# Mutating a minibinder against a BFN domain-containing protein

The target was a BFN domain-containing protein from unclassified Bdellovibrionales.

Target sequence: MTTLGLQLTNKSEWIEMFPFGVAMGVNNVRPVMIFKDKAGKRVLPVWLSHMDAGLAVVQANSIYVRGTRSEGMPHEISFQILETLGIEIEKCLFKAVKGNHQYVDLHFKSKKEEKKLPKGLNKLEARADDAISFCMRSGCRFYATVDYIERSRVLEGEIVGMQVSRAEGANPHPYIN

Starting minibinder: MKEKIEIEFFNKKGEPVATLTIEIEKKDGKTKFNVTKEIKKKKKNGTKIIKVPYFFYPFPKKN

Computed backbone of the complex, before any changes:
Amino acid sequence: MTTLGLQLTNKSEWIEMFPFGVAMGVNNVRPVMIFKDKAGKRVLPVWLSHMDAGLAVVQANSIYVRGTRSEGMPHEISFQILETLGIEIEKCLFKAVKGNHQYVDLHFKSKKEEKKLPKGLNKLEARADDAISFCMRSGCRFYATVDYIERSRVLEGEIVGMQVSRAEGANPHPYIN
Amino acid sequence: MKEKIEIEFFNKKGEPVATLTIEIEKKDGKTKFNVTKEIKKKKKNGTKIIKVPYFFYPFPKKN
Repeated sequence: MTTLGLQLTNKSEWIEMFPFGVAMGVNNVRPVMIFKDKAGKRVLPVWLSHMDAGLAVVQANSIYVRGTRSEGMPHEISFQILETLGIEIEKCLFKAVKGNHQYVDLHFKSKKEEKKLPKGLNKLEARADDAISFCMRSGCRFYATVDYIERSRVLEGEIVGMQVSRAEGANPHPYIN
Repeated sequence: MKEKIEIEFFNKKGEPVATLTIEIEKKDGKTKFNVTKEIKKKKKNGTKIIKVPYFFYPFPKKN
């Protein structure tokens, strides 16, 4: 019997990742958000929808340009709901690739210790291309395992968005209508 | 100062299919980014390399 967490590597270590920027292609190629670790040695590409990439850029700039919360900025209603409920996003963990999509686990916490989170909300799995701009609005920290980072760079397998094939290959375009 | 980040992407068969290159130049207190993706497309007569330019939006530095 083999114990997976022990014998091969410390590749289950969590590394804090920092948003570096978004590369948006011309035409209909998918945007990619670039995260780097603190030392700048590891790079994690995260494939986004055009909508989420645009929202991430707006979120990143609105804090510095306007100086205050702006009516009509992305995610403000959702953020206000969390604030009213006393709930915040603690961290965003890059953990899984399923099919053609990168997934994150969002970990929430209550701002008040005597209040418990609603059942099922302490952790929420989401597609990265749905969640990242909201995580940036909330200001939570991002983490990826060493294994995930390494697999995303030179993995023998395919990561969602590694093929920018528009007609064939892996399906899904996360936007379907 | 010049810096380059290259990210190579593979298909399900493990074949290289694209490379994203981010070139960073710091000059006179300003930072310029030049981002391109090279895509390998298989054609009837071999492999064609297509260069696609990207706009790059860096995120503000945290304090």

All structures and changes in binding described here were computed, and none was checked by experiment.

Candidate 1 combined I5K, E8Q, K12N and Y54R. The binder's I5 had rested on target K36 and V43, and its loop residue Y54 on A23, M24, G25 and V29, while E8 and K12 grazed target R153 and E156, respectively. These mutations seemed to leave predicted affinity far below that of the starting design, which remained the current lead. No reliable pose emerged. Putting charges at two packing positions may have hurt, but no single mutation could be blamed.

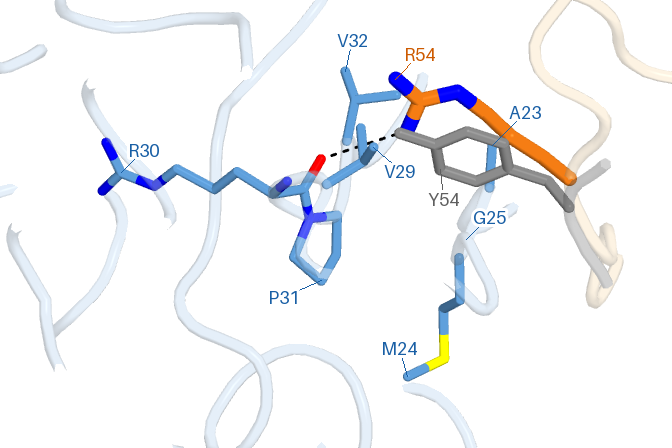
Y54R near target A23, M24, G25 and V29, with the old side chain in gray, the new one in orange and target residues in blue. Dashes in these pictures mark polar contacts in a single prediction; the description keeps to bonds found in a majority of the models.

Candidate 2 carried F56I, in the binder's fifth strand, where the phenylalanine had lain across target F20, G21, V22 and A23. The thing to know about F56I was that it greatly weakened the modelled interaction. The binder could no longer be placed with confidence. A flat ring probably fitted over the small glycine and alanine in a way that branched isoleucine could not.

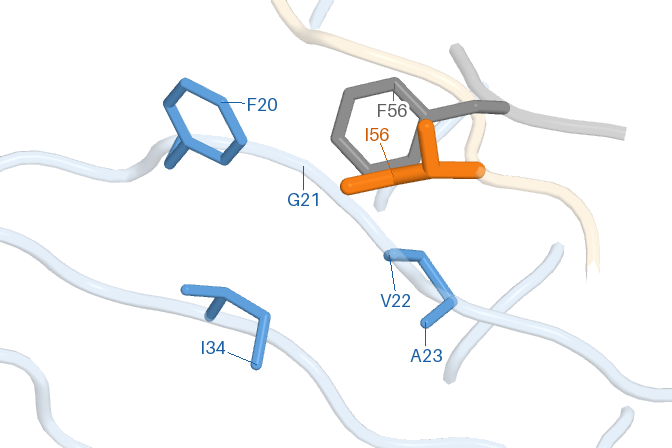
F56I beside target F20, G21, V22 and A23.

Candidate 3 made V35I, at a third-strand position that had only brushed target A23. Against the current lead, predicted binding was weaker. The isoleucine still brushed A23, but the binder shifted, its I22 losing target I34 and its F33 losing target F20. The extra methyl group may have disturbed how the binder's sheet sat.

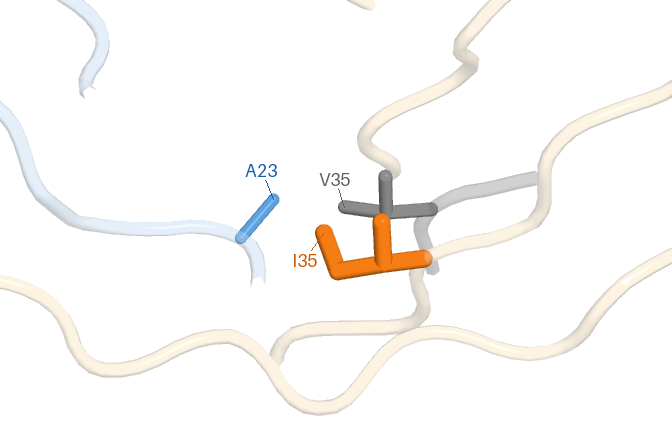
V35I next to target A23.

Candidate 4 brought together F9Y, K12R, V52S and P60I. The binder's first-strand F9 had leaned on target P45 and W47, and its loop residue P60 on target A60; K12 skimmed target E156, and V52 had no lasting contact. Once these mutations were made, the computed interaction was undermined. Y9 kept W47 but lost P45, and I60 left A60 to graze target Y64. Those losses perhaps outweighed the closer contact between R12 and E156.

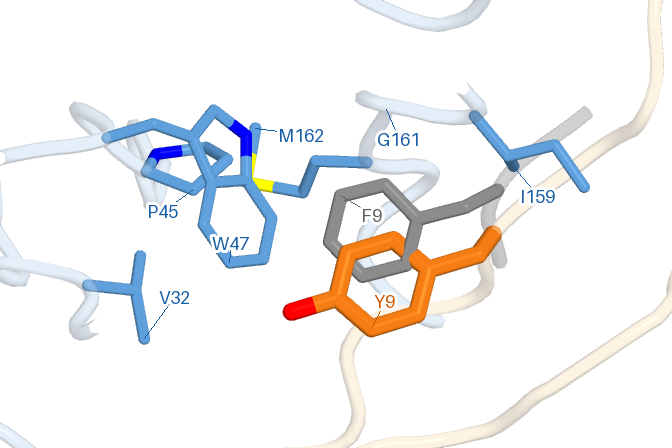
F9Y with target P45 and W47.

Candidate 5 tried F56V, again replacing the ring that covered target F20 through A23. In this model, the mutation appeared to leave the binder much worse at binding. There was no dependable pose to inspect. Valine, like isoleucine, is nonpolar and branches near the backbone, which suggested that hydrophobicity alone was not enough here.

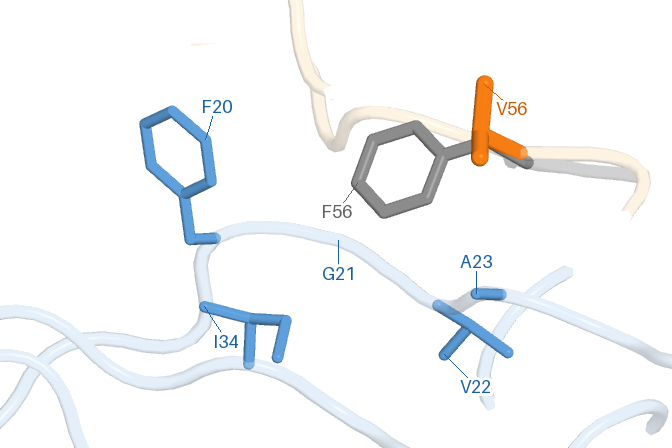
F56V alongside target F20 through A23.

Candidate 6 combined E3D, F10M, I39F and F56Q. The binder's E3 had formed a salt bridge with target K36, F10 had lightly touched target R153, V154, L155 and G157, I39 had no consistent partner, and F56 covered target F20 through A23. It would seem that the set lowered predicted affinity. The pose became uncertain. Losing the F56 ring was a plausible cause, though its effect could not be separated from the others.

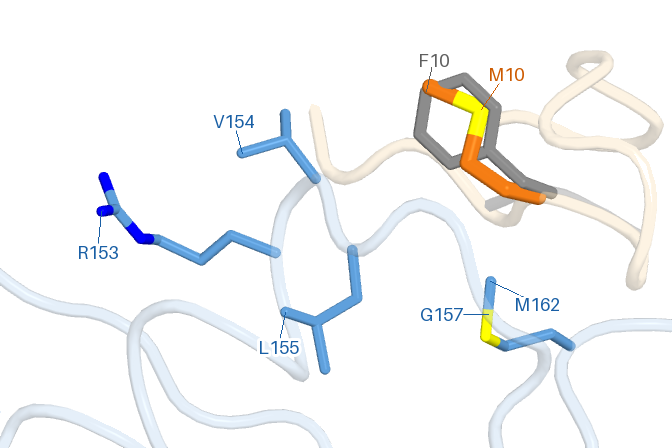
F10M, laid onto the earlier design's pose, near target R153, V154, L155 and G157.

Candidate 7 introduced L20N in the second strand, where the leucine had made glancing contact with target V32 and I34. The main finding was a much weaker predicted interaction. No trustworthy pose remained. Such light contacts did not explain so large a loss, though a polar side chain might have unsettled the binder's own packing.

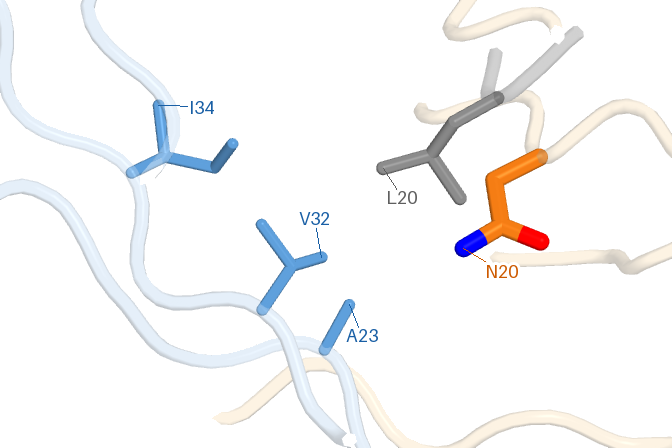
L20N near target A23, V32 and I34.

Candidate 8 made I39P, at a third-strand position without a stable target contact. Compared with the current lead, it was predicted to bind more weakly. The proline made no stable contact either, so the cause may have lain in the backbone: proline lacks the amide hydrogen that strands use to pair.

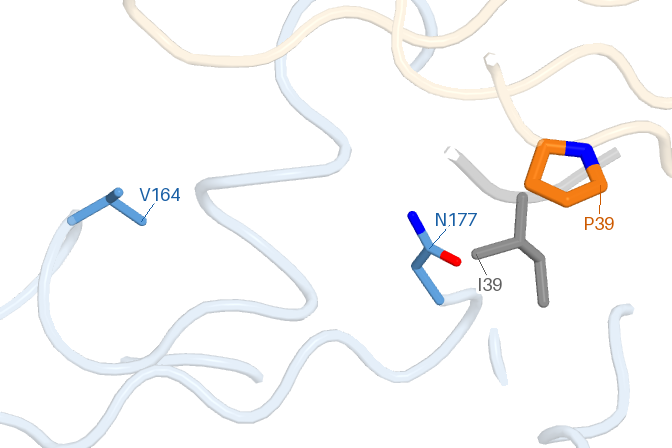
I39P with target V164 and N177.

Candidate 9 carried Y57H. This fifth-strand tyrosine had shared a backbone hydrogen bond with target V22 and rested against M24 and V57. With the mutation in place, the modelled interaction was roughly preserved, and the lead did not change. Histidine kept the backbone bond and V57, and exchanged M24 for a hydrogen bond to target N61. Elsewhere, binder F59 gained target V57 while binder F33 lost target F20. The gains and losses apparently balanced.

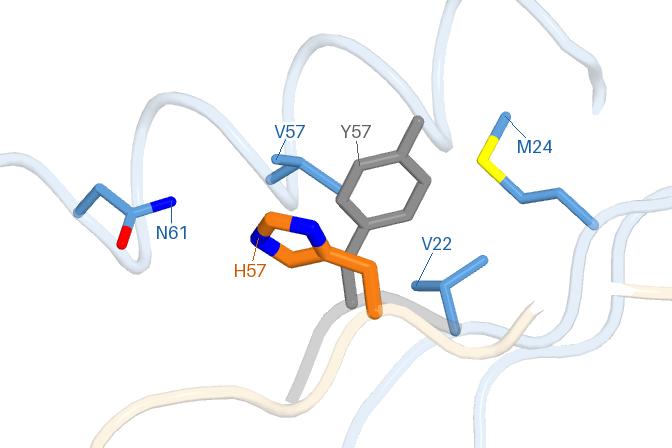
Y57H among target V22, M24, V57 and N61.

Candidate 10 combined I5D, G14A, F33W and F55L. The binder's I5 had touched target K36 and V43, F33 had sat on target F20, F55 had paired its backbone with target M24, and G14 had no regular contact. In the model, the binder appeared no better or worse at binding, and the mutations were not kept. D5 formed a salt bridge with K36, while W33 and L55 retained their predecessors' contacts. The pose shifted, bringing binder F9 and the F10 backbone onto target L155 and taking P60 off target A60. Position 55 was probably tolerant because it bound through its backbone.

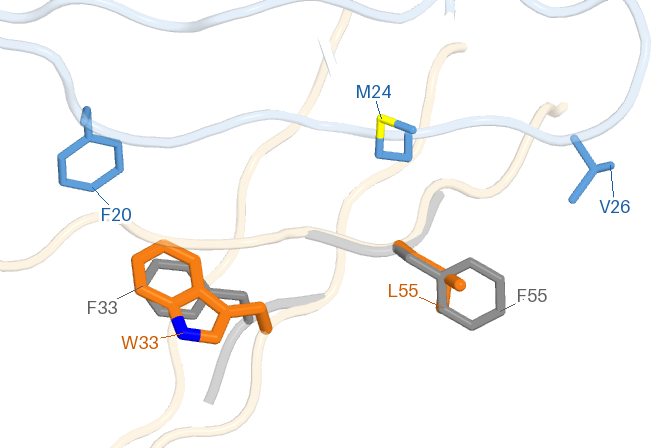
F55L and F33W with target F20, M24 and V26.

Candidate 11 tested F56E, at the phenylalanine lying over target F20 through A23. The mutation seemed to leave computed affinity far lower. No convincing pose was found. Glutamate would presumably have had to shed water to sit on this uncharged patch, with no opposite charge to compensate.

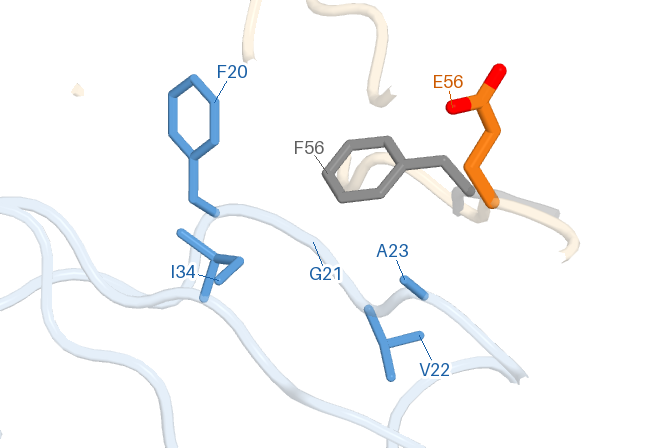
F56E by target F20, G21, V22 and A23.

Candidate 12 placed F56D over the same target stretch, F20 through A23. The point to note was that it sharply weakened the predicted interaction. The binder's placement was again uncertain. Aspartate likely shared glutamate's charge problem, with even less reach.

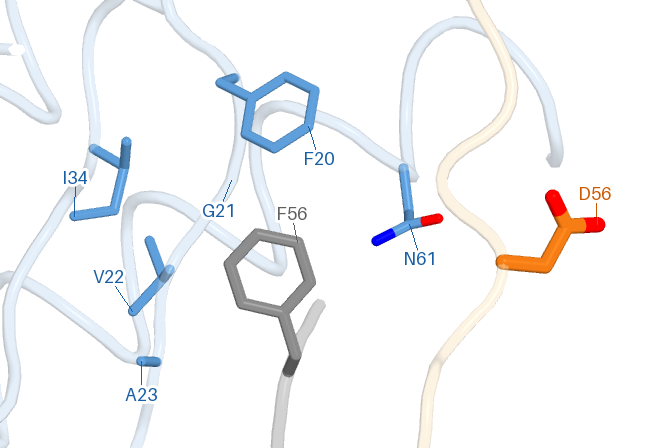
F56D, overlaid on the earlier design's pose, with target F20 through A23.

Candidate 13 made F33M, replacing the third-strand ring that had pressed against target F20. Set against the current lead, its modelled binding was weaker. Methionine held no steady contact with the target, although binder F59 picked up target V57. Since tryptophan had kept the F20 contact in candidate 10, a rigid aromatic side chain seemed to suit this spot better than a flexible one.

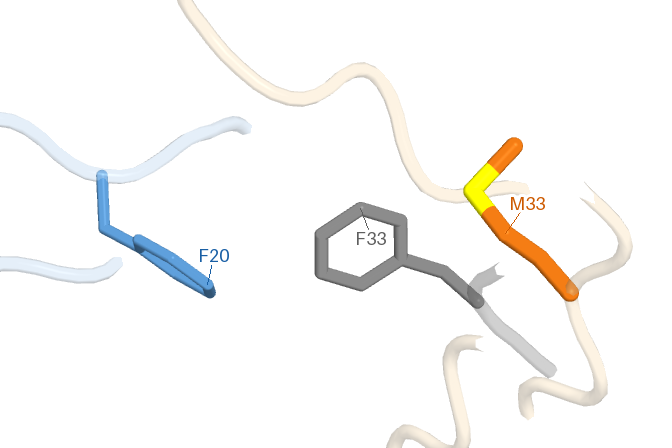
F33M beside target F20.

Candidate 14 carried F56Y, adding a hydroxyl to the ring that spanned target F20 through A23. Once it was made, the predicted interaction was weakened. Tyrosine kept that packing and even added a hydrogen bond to the backbone of target G21, so the contacts did not explain the loss. Partly burying the hydroxyl may have cost more than the bond returned.

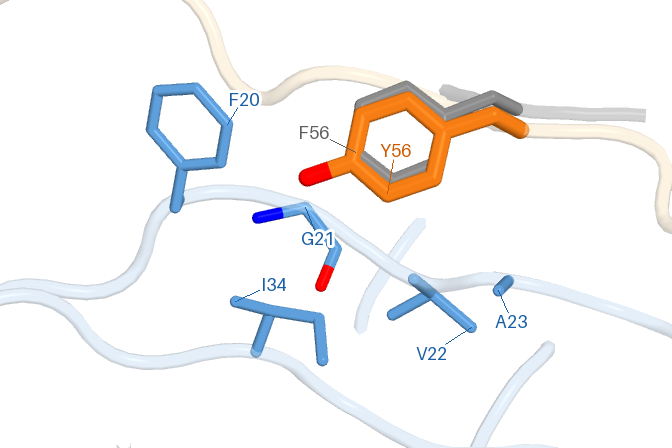
F56Y over target F20, G21, V22 and A23.

Candidate 15 introduced K37F in the third strand, where the lysine had just reached target V29 and W47. In this model, K37F appeared to leave the binder better at binding, and it became the current lead. The new ring settled against W47. Binder F9 also gained target L155, F10 made a backbone hydrogen bond with that leucine, and Y54 hydrogen-bonded to the backbone of target R30. An aromatic partner probably suited the tryptophan better than lysine had, and helped seat the neighbouring strands.

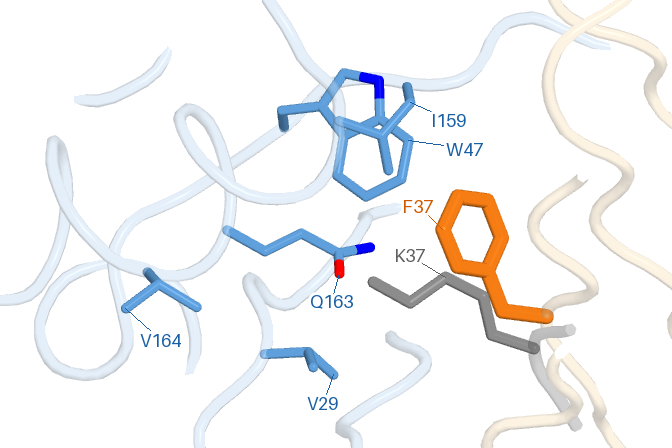
K37F near target V29 and W47.

Candidate 16 added Y54L to the K37F lead. The loop tyrosine had contacted target A23, M24, G25 and V29, besides bonding to the R30 backbone. It would seem that Y54L raised predicted affinity, and it was carried forward. Leucine kept only A23 and M24, and binder I22 lost target I34, so the contacts offered no clear explanation. A compact nonpolar side chain may have fitted the loop more comfortably.

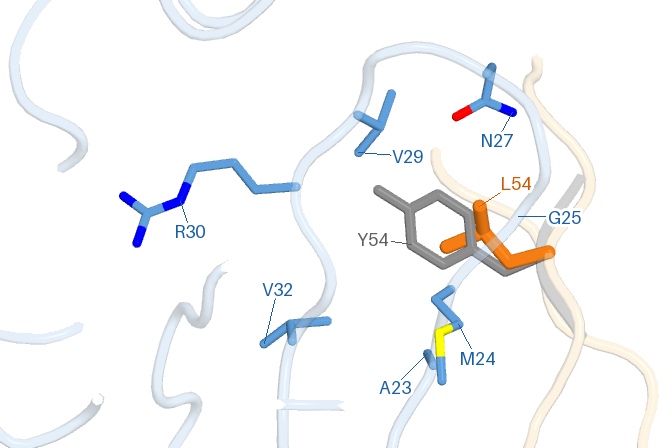
Y54L with target A23, M24, G25, V29 and R30.

Candidate 17 added M1S, V52I, F55D and K62H to the lead carrying K37F and Y54L. In that lead, fourth-strand V52 had rested on target N27 and V29, F55 had paired its backbone with target M24, and neither M1 nor K62 had a persistent contact. The thing to know about this set was that it strengthened the modelled interaction, and all four mutations were kept. I52 touched V29 alone, and D55 retained the backbone bond. Binder K12 closed onto target E156, while F59 lost target V57. No single mutation could be credited, though position 55 again seemed not to need its ring.

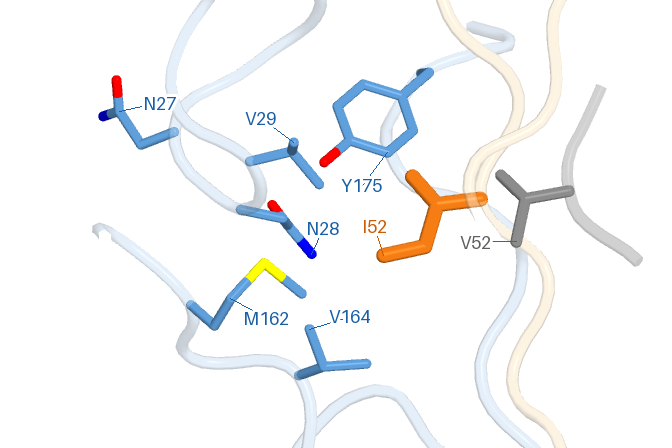
V52I near target N27, N28 and V29.

The best design overall was candidate 17, which carried M1S, K37F, V52I, Y54L, F55D and K62H. It was predicted to bind far better than the starting design, with a confidently modelled interface.

Final sequence: SKEKIEIEFFNKKGEPVATLTIEIEKKDGKTKFNVTFEIKKKKKNGTKIIKIPLDFYPFPKHN

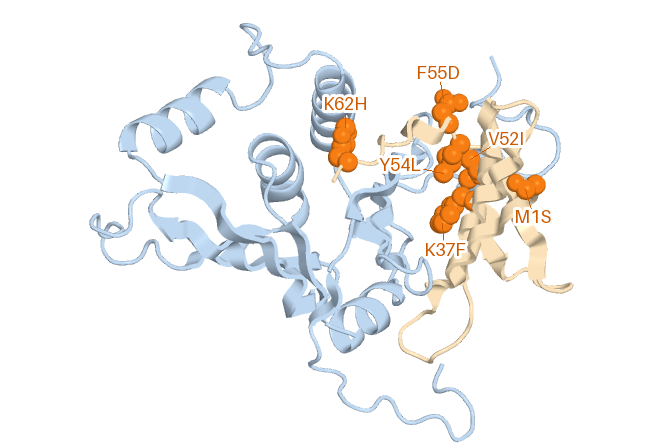
The whole final complex, with the target in pale blue, the binder in pale orange and side chains that differ from the start as orange spheres.

The predictions favored a binder that paired its backbone with the target's F20 to M24 stretch, through binder positions 55, 57 and 59, and covered it with rings. Phenylalanine at 56 was the clearest preference, since every candidate that replaced it fared worse, even with tyrosine. F59, never mutated, reached a broad patch including target P19, M33, A60 and M136. Position 57 accepted histidine, and position 55 kept its backbone bond as leucine or aspartate.

Around that core, the predictions favored mostly nonpolar packing: phenylalanine at binder 37, joining F9 on target W47, and leucine at 54 against target A23 and M24. An aromatic residue also seemed preferable at 33, although its contact with target F20 did not persist in the final model. The binder's first strand extended the interface, with E3 bridging to target K36, I5 and I7 on target V43, and the F10 backbone bonded to target R153 and L155.

The changes to avoid, on these predictions, were branched, polar or charged residues at binder 56, asparagine at 20, methionine at 33, isoleucine at 35 and proline at 39. Fit appeared to matter more than extra hydrogen bonds: at both 54 and 56, the predictions preferred a nonpolar side chain to a hydrogen-bonded tyrosine.